# Reading a minibinder interface, side chain by side chain

The surface this binder covers runs from a helix bearing glutamates, across strands with aromatic and polar side chains, to a nearby loop. It belongs to the target, a PPC domain-containing protein from Oscillospiraceae. All structures and outcomes here are computed predictions, untested by experiment.

Target sequence: MIYKLYGDTYAVRLERGEEVVASIAELCEKEGIRAGTVQGLGAADDATVGLYSIAEKKYYPTELKGDMEITALIGNISRQEGADAPYLHLHITLAKAGGQAVGGHLNWAVISATSELFVRKLPGVIGRFADPETGLNLTRFDLD

Starting binder, 80 residues: DDEERRRRRYRELAEELVELLEENRGDDERQAEAIKRFLRRIRRSGAGGYRSGMRQIREALANASREIRQAFWEALSLFQ

Structure prediction before any mutation:
Amino acid sequence: MIYKLYGDTYAVRLERGEEVVASIAELCEKEGIRAGTVQGLGAADDATVGLYSIAEKKYYPTELKGDMEITALIGNISRQEGADAPYLHLHITLAKAGGQAVGGHLNWAVISATSELFVRKLPGVIGRFADPETGLNLTRFDLD
Amino acid sequence: DDEERRRRRYRELAEELVELLEENRGDDERQAEAIKRFLRRIRRSGAGGYRSGMRQIREALANASREIRQAFWEALSLFQ
Repeated sequence: MIYKLYGDTYAVRLERGEEVVASIAELCEKEGIRAGTVQGLGAADDATVGLYSIAEKKYYPTELKGDMEITALIGNISRQEGADAPYLHLHITLAKAGGQAVGGHLNWAVISATSELFVRKLPGVIGRFADPETGLNLTRFDLD
Repeated sequence: DDEERRRRRYRELAEELVELLEENRGDDERQAEAIKRFLRRIRRSGAGGYRSGMRQIREALANASREIRQAFWEALSLFQ
């Protein structure tokens, strides 16, 4: 992973074989990012995504393999109470052969050529709390 | 070296987790708890531990049944 800070935003290049979620977590640890945004694109050949069923309060994972374009990688950086690591909430859209788009909640993705991200560091902290109504970890803004 | 010791440790933990998930087929709650403990453990070691632990569990799951892989990915989605 190679990166440089431009104002409040890190321009990041991921290399072949690097995994997206672990790489962003490394950046957050090294640079003290406690709140932020993520956006980018690239190429991946191995990934798992999830679709949340609100009715069942359950994720349905999908395993994806083969040459894919990362046409959108989007998300945010927050912190769950009692956790030592950042909470990374990322969604991804991948284009397969023939231009078919697939995606969802990102579990992990392995870069097959390159990925180019911008990670903006926000001041302060964005928290997370477990919401029993939705079954999800929702953002909270009252920790700083 | 420290990197190889970390890799070996997480390989052992990942293999143990897969065995535990197999032993607890049909017990969704026990499976999810075991996965959550694994995820918390690799995160406590920082980003390097998370990277190594996730790589090892992906490798261990490659030979597991679809049911066991789906249980892990489902719990991971709720964790992050």

The binder's helix 3 lies against the target helix, and its helix 4 crosses the strands. Every mutation is in the binder, and each mutant is made from, and compared with, the best design so far.

## The target helix and the strands beside it

Problem: What does Ala47Val, in helix 3, do to the starting design?

Solution: It is predicted to weaken binding greatly. Alanine nestles against the target's Glu26 and Glu29, and its backbone hydrogen-bonds to Glu29. Valine touches both but loses the bond, perhaps because its branched side chain holds the backbone away.

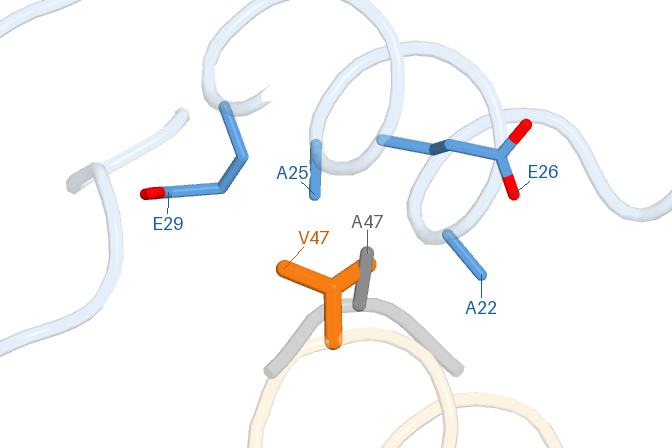
Ala47Val near target Glu26 and Glu29, with the old side chain gray, the new one orange and target residues blue. In every panel, a dashed line is a polar contact in that particular model; the discussion ignores those that don't recur across predictions.

Problem: How does Ser77Val fare in helix 4?

Solution: The modelled interface deteriorates sharply. Serine rests on the target's Tyr59, hydrogen-bonds to Asn107, and bonds through its backbone to His105. Valine, which has no hydroxyl, touches Tyr59 and His105 but makes neither bond. This spot seems to suit a small polar residue.

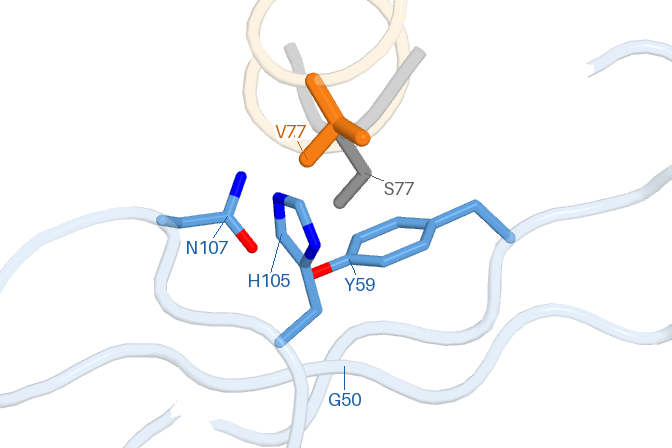
Ser77Val with target Tyr59, His105 and Asn107.

Problem: What if helix 4 takes both Trp73Tyr and Phe79Trp?

Solution: The pair is predicted to be harmful. Like tryptophan, Tyr73 contacts the target's Thr48, Pro61, Glu63 and Trp108 and hydrogen-bonds to Glu63, but the backbone bond to Asn107 disappears. Position 79 only grazes target Tyr87 either way. The lost bond may matter, though neither mutation is tested alone.

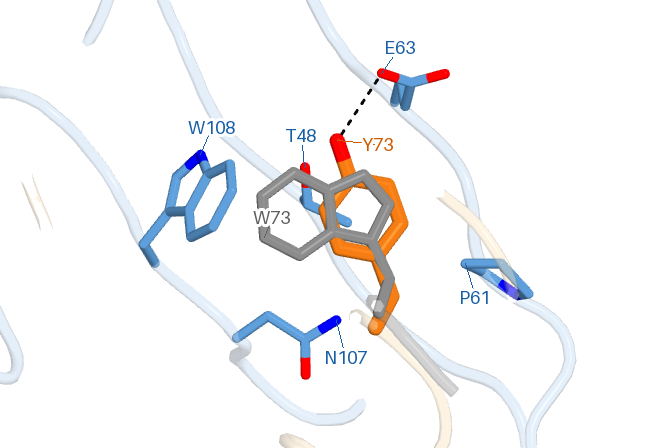
Trp73Tyr among target Thr48, Pro61, Glu63, Asn107 and Trp108.

Problem: Can histidine stand in for tyrosine in helix 3, as Tyr50His?

Solution: A large loss of binding is predicted. Tyrosine covers the target's Val21 and Ala22, whereas histidine finds no lasting contact. The smaller, more polar ring is probably a poor cover for this hydrophobic patch.

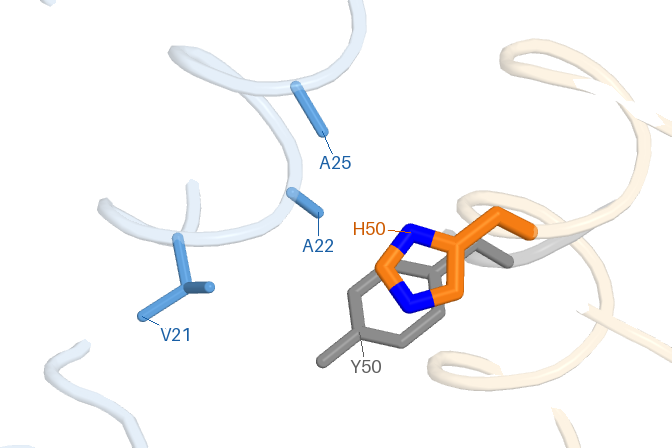
Tyr50His beside target Val21, Ala22 and Ala25.

Problem: What comes of combining Gly46His, in the loop before helix 3, with Ser77Lys?

Solution: Together they are predicted to weaken binding. Gly46 brushes the target's Glu29, while histidine has no steady partner. Lys77 lies against target Tyr59 and His105 but, like valine, gives up serine's hydrogen bonds. Either mutation could contribute.

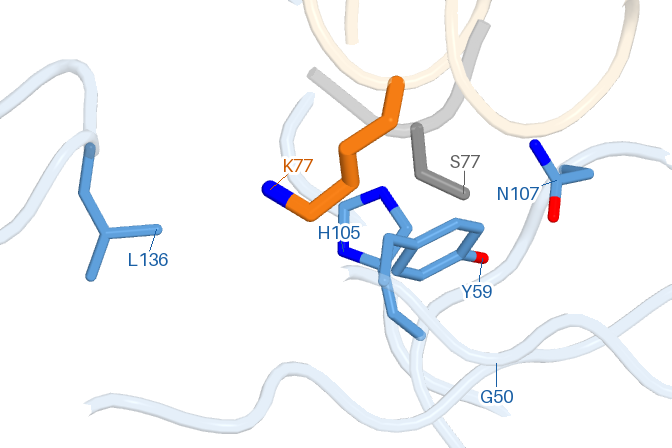
Ser77Lys near target Tyr59, His105 and Asn107.

## Helix 4 around target Glu63

Problem: What happens with two isoleucines, Arg69Ile and Phe79Ile?

Solution: The modelled interface becomes much worse. Arg69 forms a salt bridge with the target's Glu63, which the uncharged isoleucine scarcely reaches. Position 79 stays at the fringe, near target Tyr87. The missing charge pair is the likelier cause, but the mutations are not separated.

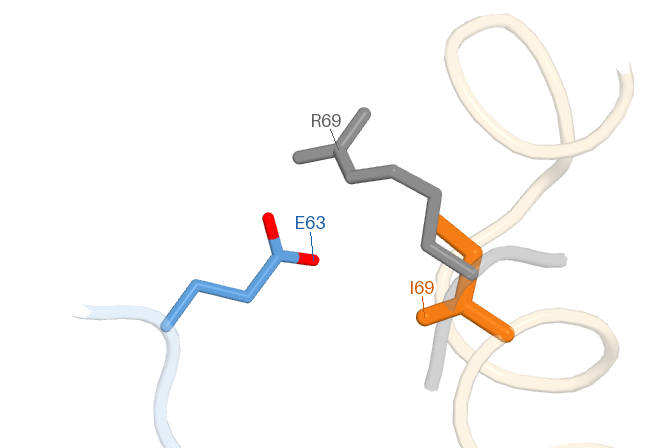
Arg69Ile opposite target Glu63.

Problem: And what of a smaller ring, Trp73His?

Solution: This mutation is predicted to strengthen binding, and it is carried forward. Histidine gives up tryptophan's contact with the target's Glu63 but still sits against Thr48, Pro61 and Trp108. It keeps the backbone bond to Asn107 and adds hydrogen bonds to Thr48 and Asn107.

A compact ring whose nitrogens can donate or accept hydrogen bonds plausibly fits these polar neighbours better than tryptophan or tyrosine. Binder Met54 also meets target Trp108, but that happens in several weaker mutants too.

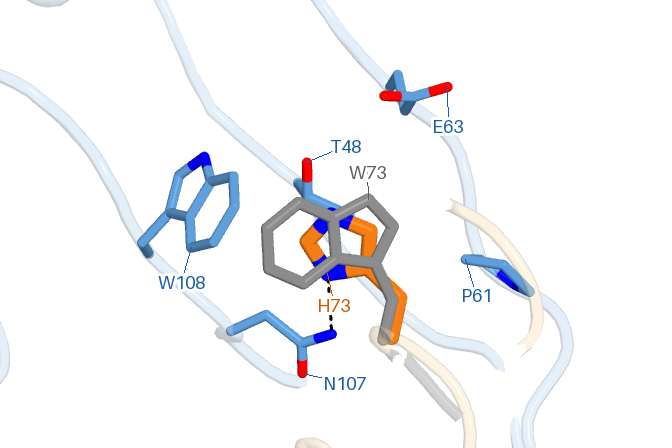
Trp73His among target Thr48, Pro61, Glu63, Asn107 and Trp108.

Problem: With His73 in place, how do Arg69His and Phe79Leu perform?

Solution: They are predicted to be very harmful. His69 hydrogen-bonds to the target's Glu63, but the salt bridge is gone, and binder His73 loses its bond to target Thr48. Leu79, like phenylalanine, only skims target Tyr87. A mostly neutral histidine may be a poor substitute for arginine's charge.

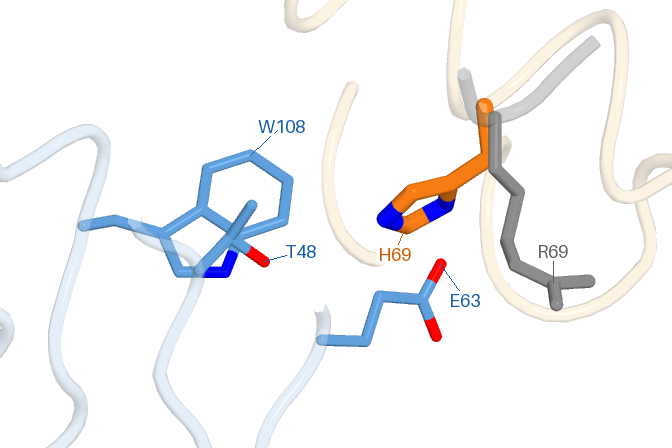
Arg69His with target Thr48, Glu63 and Trp108.

## Charged contacts and the flanks

Problem: Does Arg51Lys, in helix 3, make a difference?

Solution: It is predicted to be harmless but no improvement, so arginine stays. Both residues touch the target's Ala22 and form a salt bridge with Glu26, and lysine also pairs with Glu18. Either positive side chain seems to serve.

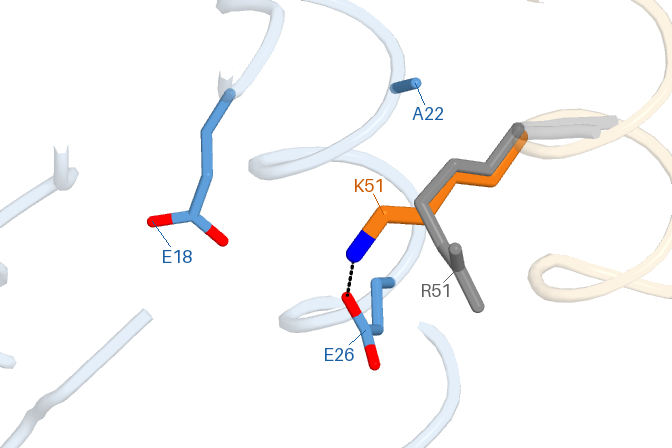
Arg51Lys with target Glu18, Ala22 and Glu26.

Problem: What follows from Glu74Tyr with Ser77Thr in helix 4?

Solution: Predicted binding weakens markedly. In the best design so far, Glu74 forms a salt bridge with the target's Lys58, whereas tyrosine merely leans on Lys58 and Tyr59. Thr77 keeps the hydrogen bond to target Asn107, yet the backbone bonds from binder positions 77 and 80 to target His105 both vanish. Lost charge, added bulk or both could be responsible.

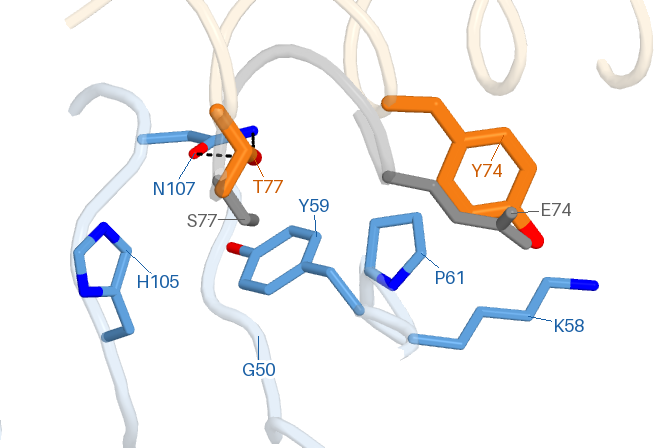
Ser77Thr and Glu74Tyr near target Lys58, Tyr59, His105 and Asn107.

Problem: How does the design respond to Leu61Tyr in helix 3 plus Phe72Leu in helix 4?

Solution: The modelled interface deteriorates severely. Leu61 just reaches the target's Trp108 and tyrosine has no stable contact, while position 72 touches Trp108 before and after. These small differences do not explain the result; disturbed packing within the binder is one possibility.

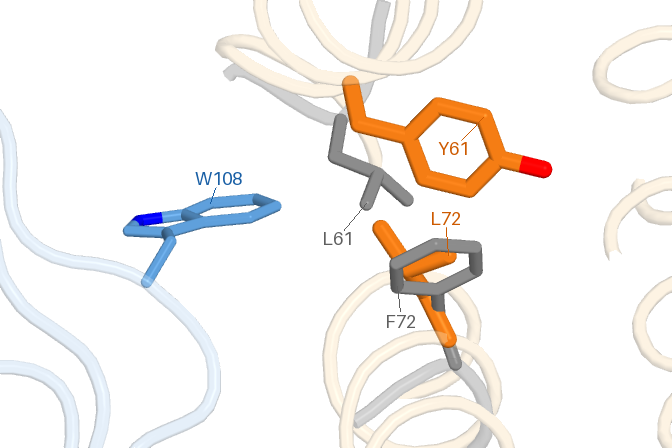
Phe72Leu and Leu61Tyr beside target Trp108.

Problem: What about Arg43Gln in helix 2 together with Ile68Thr in helix 4?

Solution: The pair is predicted to be helpful, and both mutations join His73 in the best design so far. Glutamine rests on the target's Ala85, as arginine does by this stage, and position 68 has no persistent target contact in either form. The contacts do not account for the gain, and neither mutation can take the credit alone.

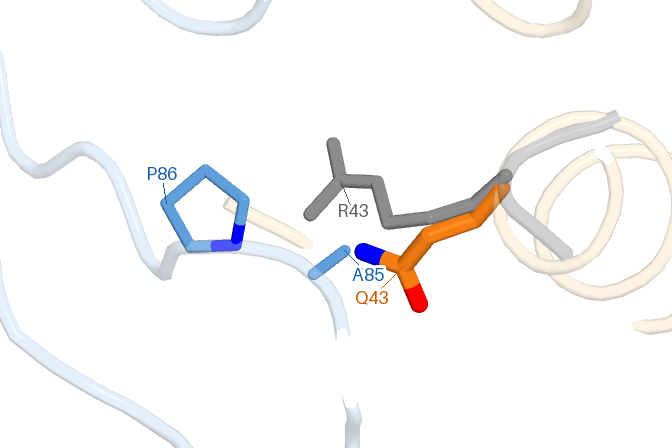
Arg43Gln by target Ala85 and Pro86.

## The target's acidic side chains and Pro61

Problem: What does Arg69Leu do by itself?

Solution: It is predicted to weaken binding drastically. Leucine hardly meets the target's Glu63, and the salt bridge is lost. Farther along helix 4, Ser77 loses its bonds to target His105 and Asn107, and Leu78 leaves target Tyr59. Together with the isoleucine and histidine mutants, this suggests that the charge pair helps seat the whole helix.

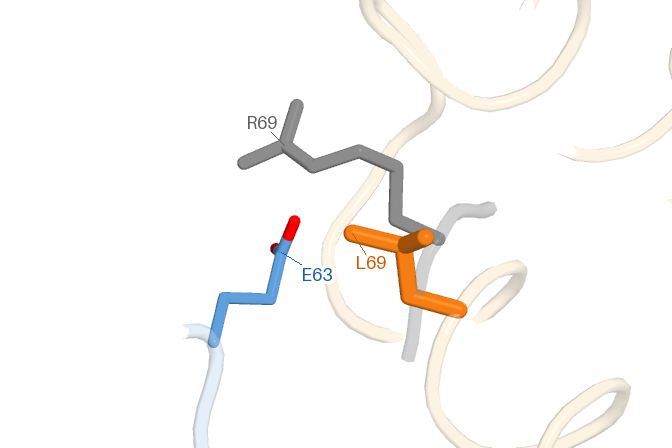
Arg69Leu opposite target Glu63.

Problem: How does Ala47Val fare alongside Arg51Glu?

Solution: The combination is predicted to be harmful. Val47 now touches the target's Glu26 and Lys30, again without alanine's backbone bond to Glu29. Glu51 still contacts target Ala22, but loses the salt bridge and brings a negative charge near Glu26. Both changes are plausible liabilities.

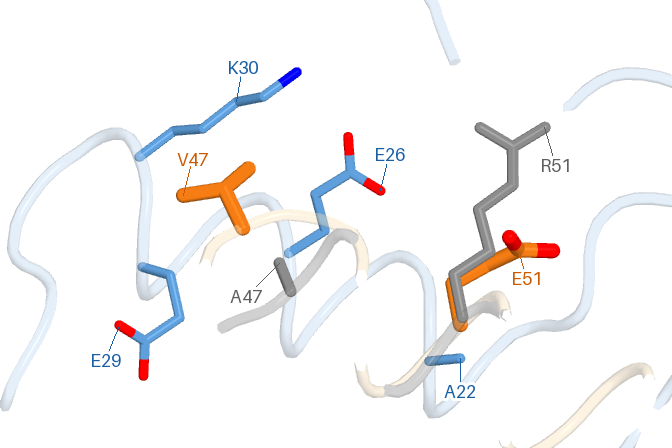
Ala47Val and Arg51Glu near target Ala22, Glu26, Glu29 and Lys30, with the old binder laid onto the new pose.

Problem: What if Arg51Lys is paired with Asp28Glu in helix 2?

Solution: The modelled interface is about as good as before, and neither mutation is kept. Position 28 does not engage the target with either acid. Lys51 again pairs with target Glu18 and Glu26, preserving the charge match that arginine provides.

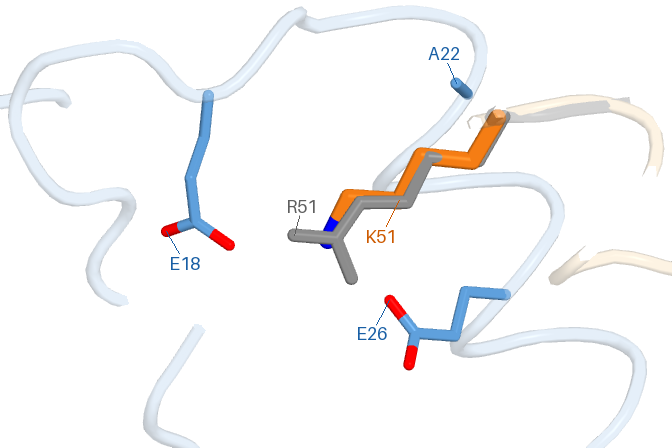
Arg51Lys with target Glu18, Ala22 and Glu26.

Problem: What is the effect of Gln70Asp in helix 4?

Solution: Predicted binding is essentially unchanged, and glutamine stays. Both side chains lie against the target's Pro61 without a hydrogen bond, so this contact appears to tolerate a shorter, charged residue.

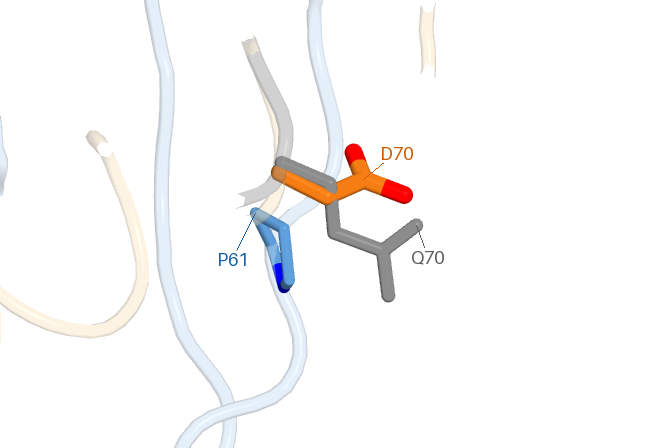
Gln70Asp beside target Pro61.

## What this target wants

The best design overall carries Arg43Gln, Ile68Thr and Trp73His. It is predicted to bind more strongly than the starting design, and its interface is modelled with confidence.

Final binder: DDEERRRRRYRELAEELVELLEENRGDDERQAEAIKRFLRRIQRSGAGGYRSGMRQIREALANASRETRQAFHEALSLFQ

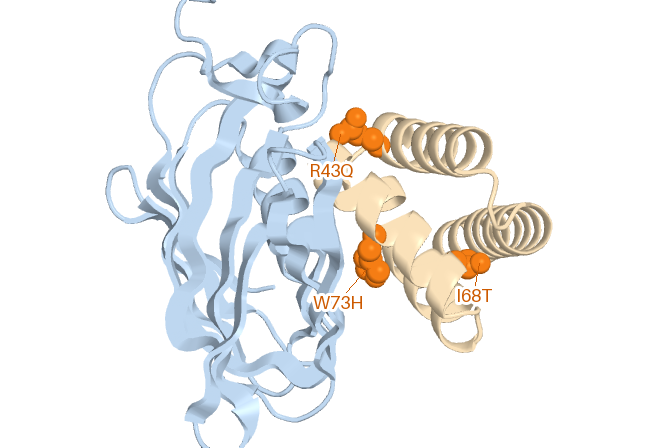
The final complex, with the target pale blue, the binder pale orange and side chains that differ from the start as orange spheres.

Along the target helix, the predictions favor a small residue at binder position 47, next to Glu29, and tyrosine at 50, over Ala22. They also favor arginine or lysine at 51, facing Glu26.

Across the strands, they favor binder Arg69 opposite target Glu63, binder His73 bonded to target Thr48 and Asn107, and binder Ser77 bonded to target His105 and Asn107. On evidence from paired mutations only, they also support keeping binder Glu74 opposite target Lys58, retaining binder Leu61 and Phe72, and adopting Gln43 with Thr68. Binder position 70 accepts glutamine or aspartate.

The predictions argue against added bulk at binder positions 47 and 77, histidine at 50, and loss of the positive charge at 69 or, less certainly, at 51. Above all, they favor side chains that match the target's charges and leave room for close hydrogen bonds.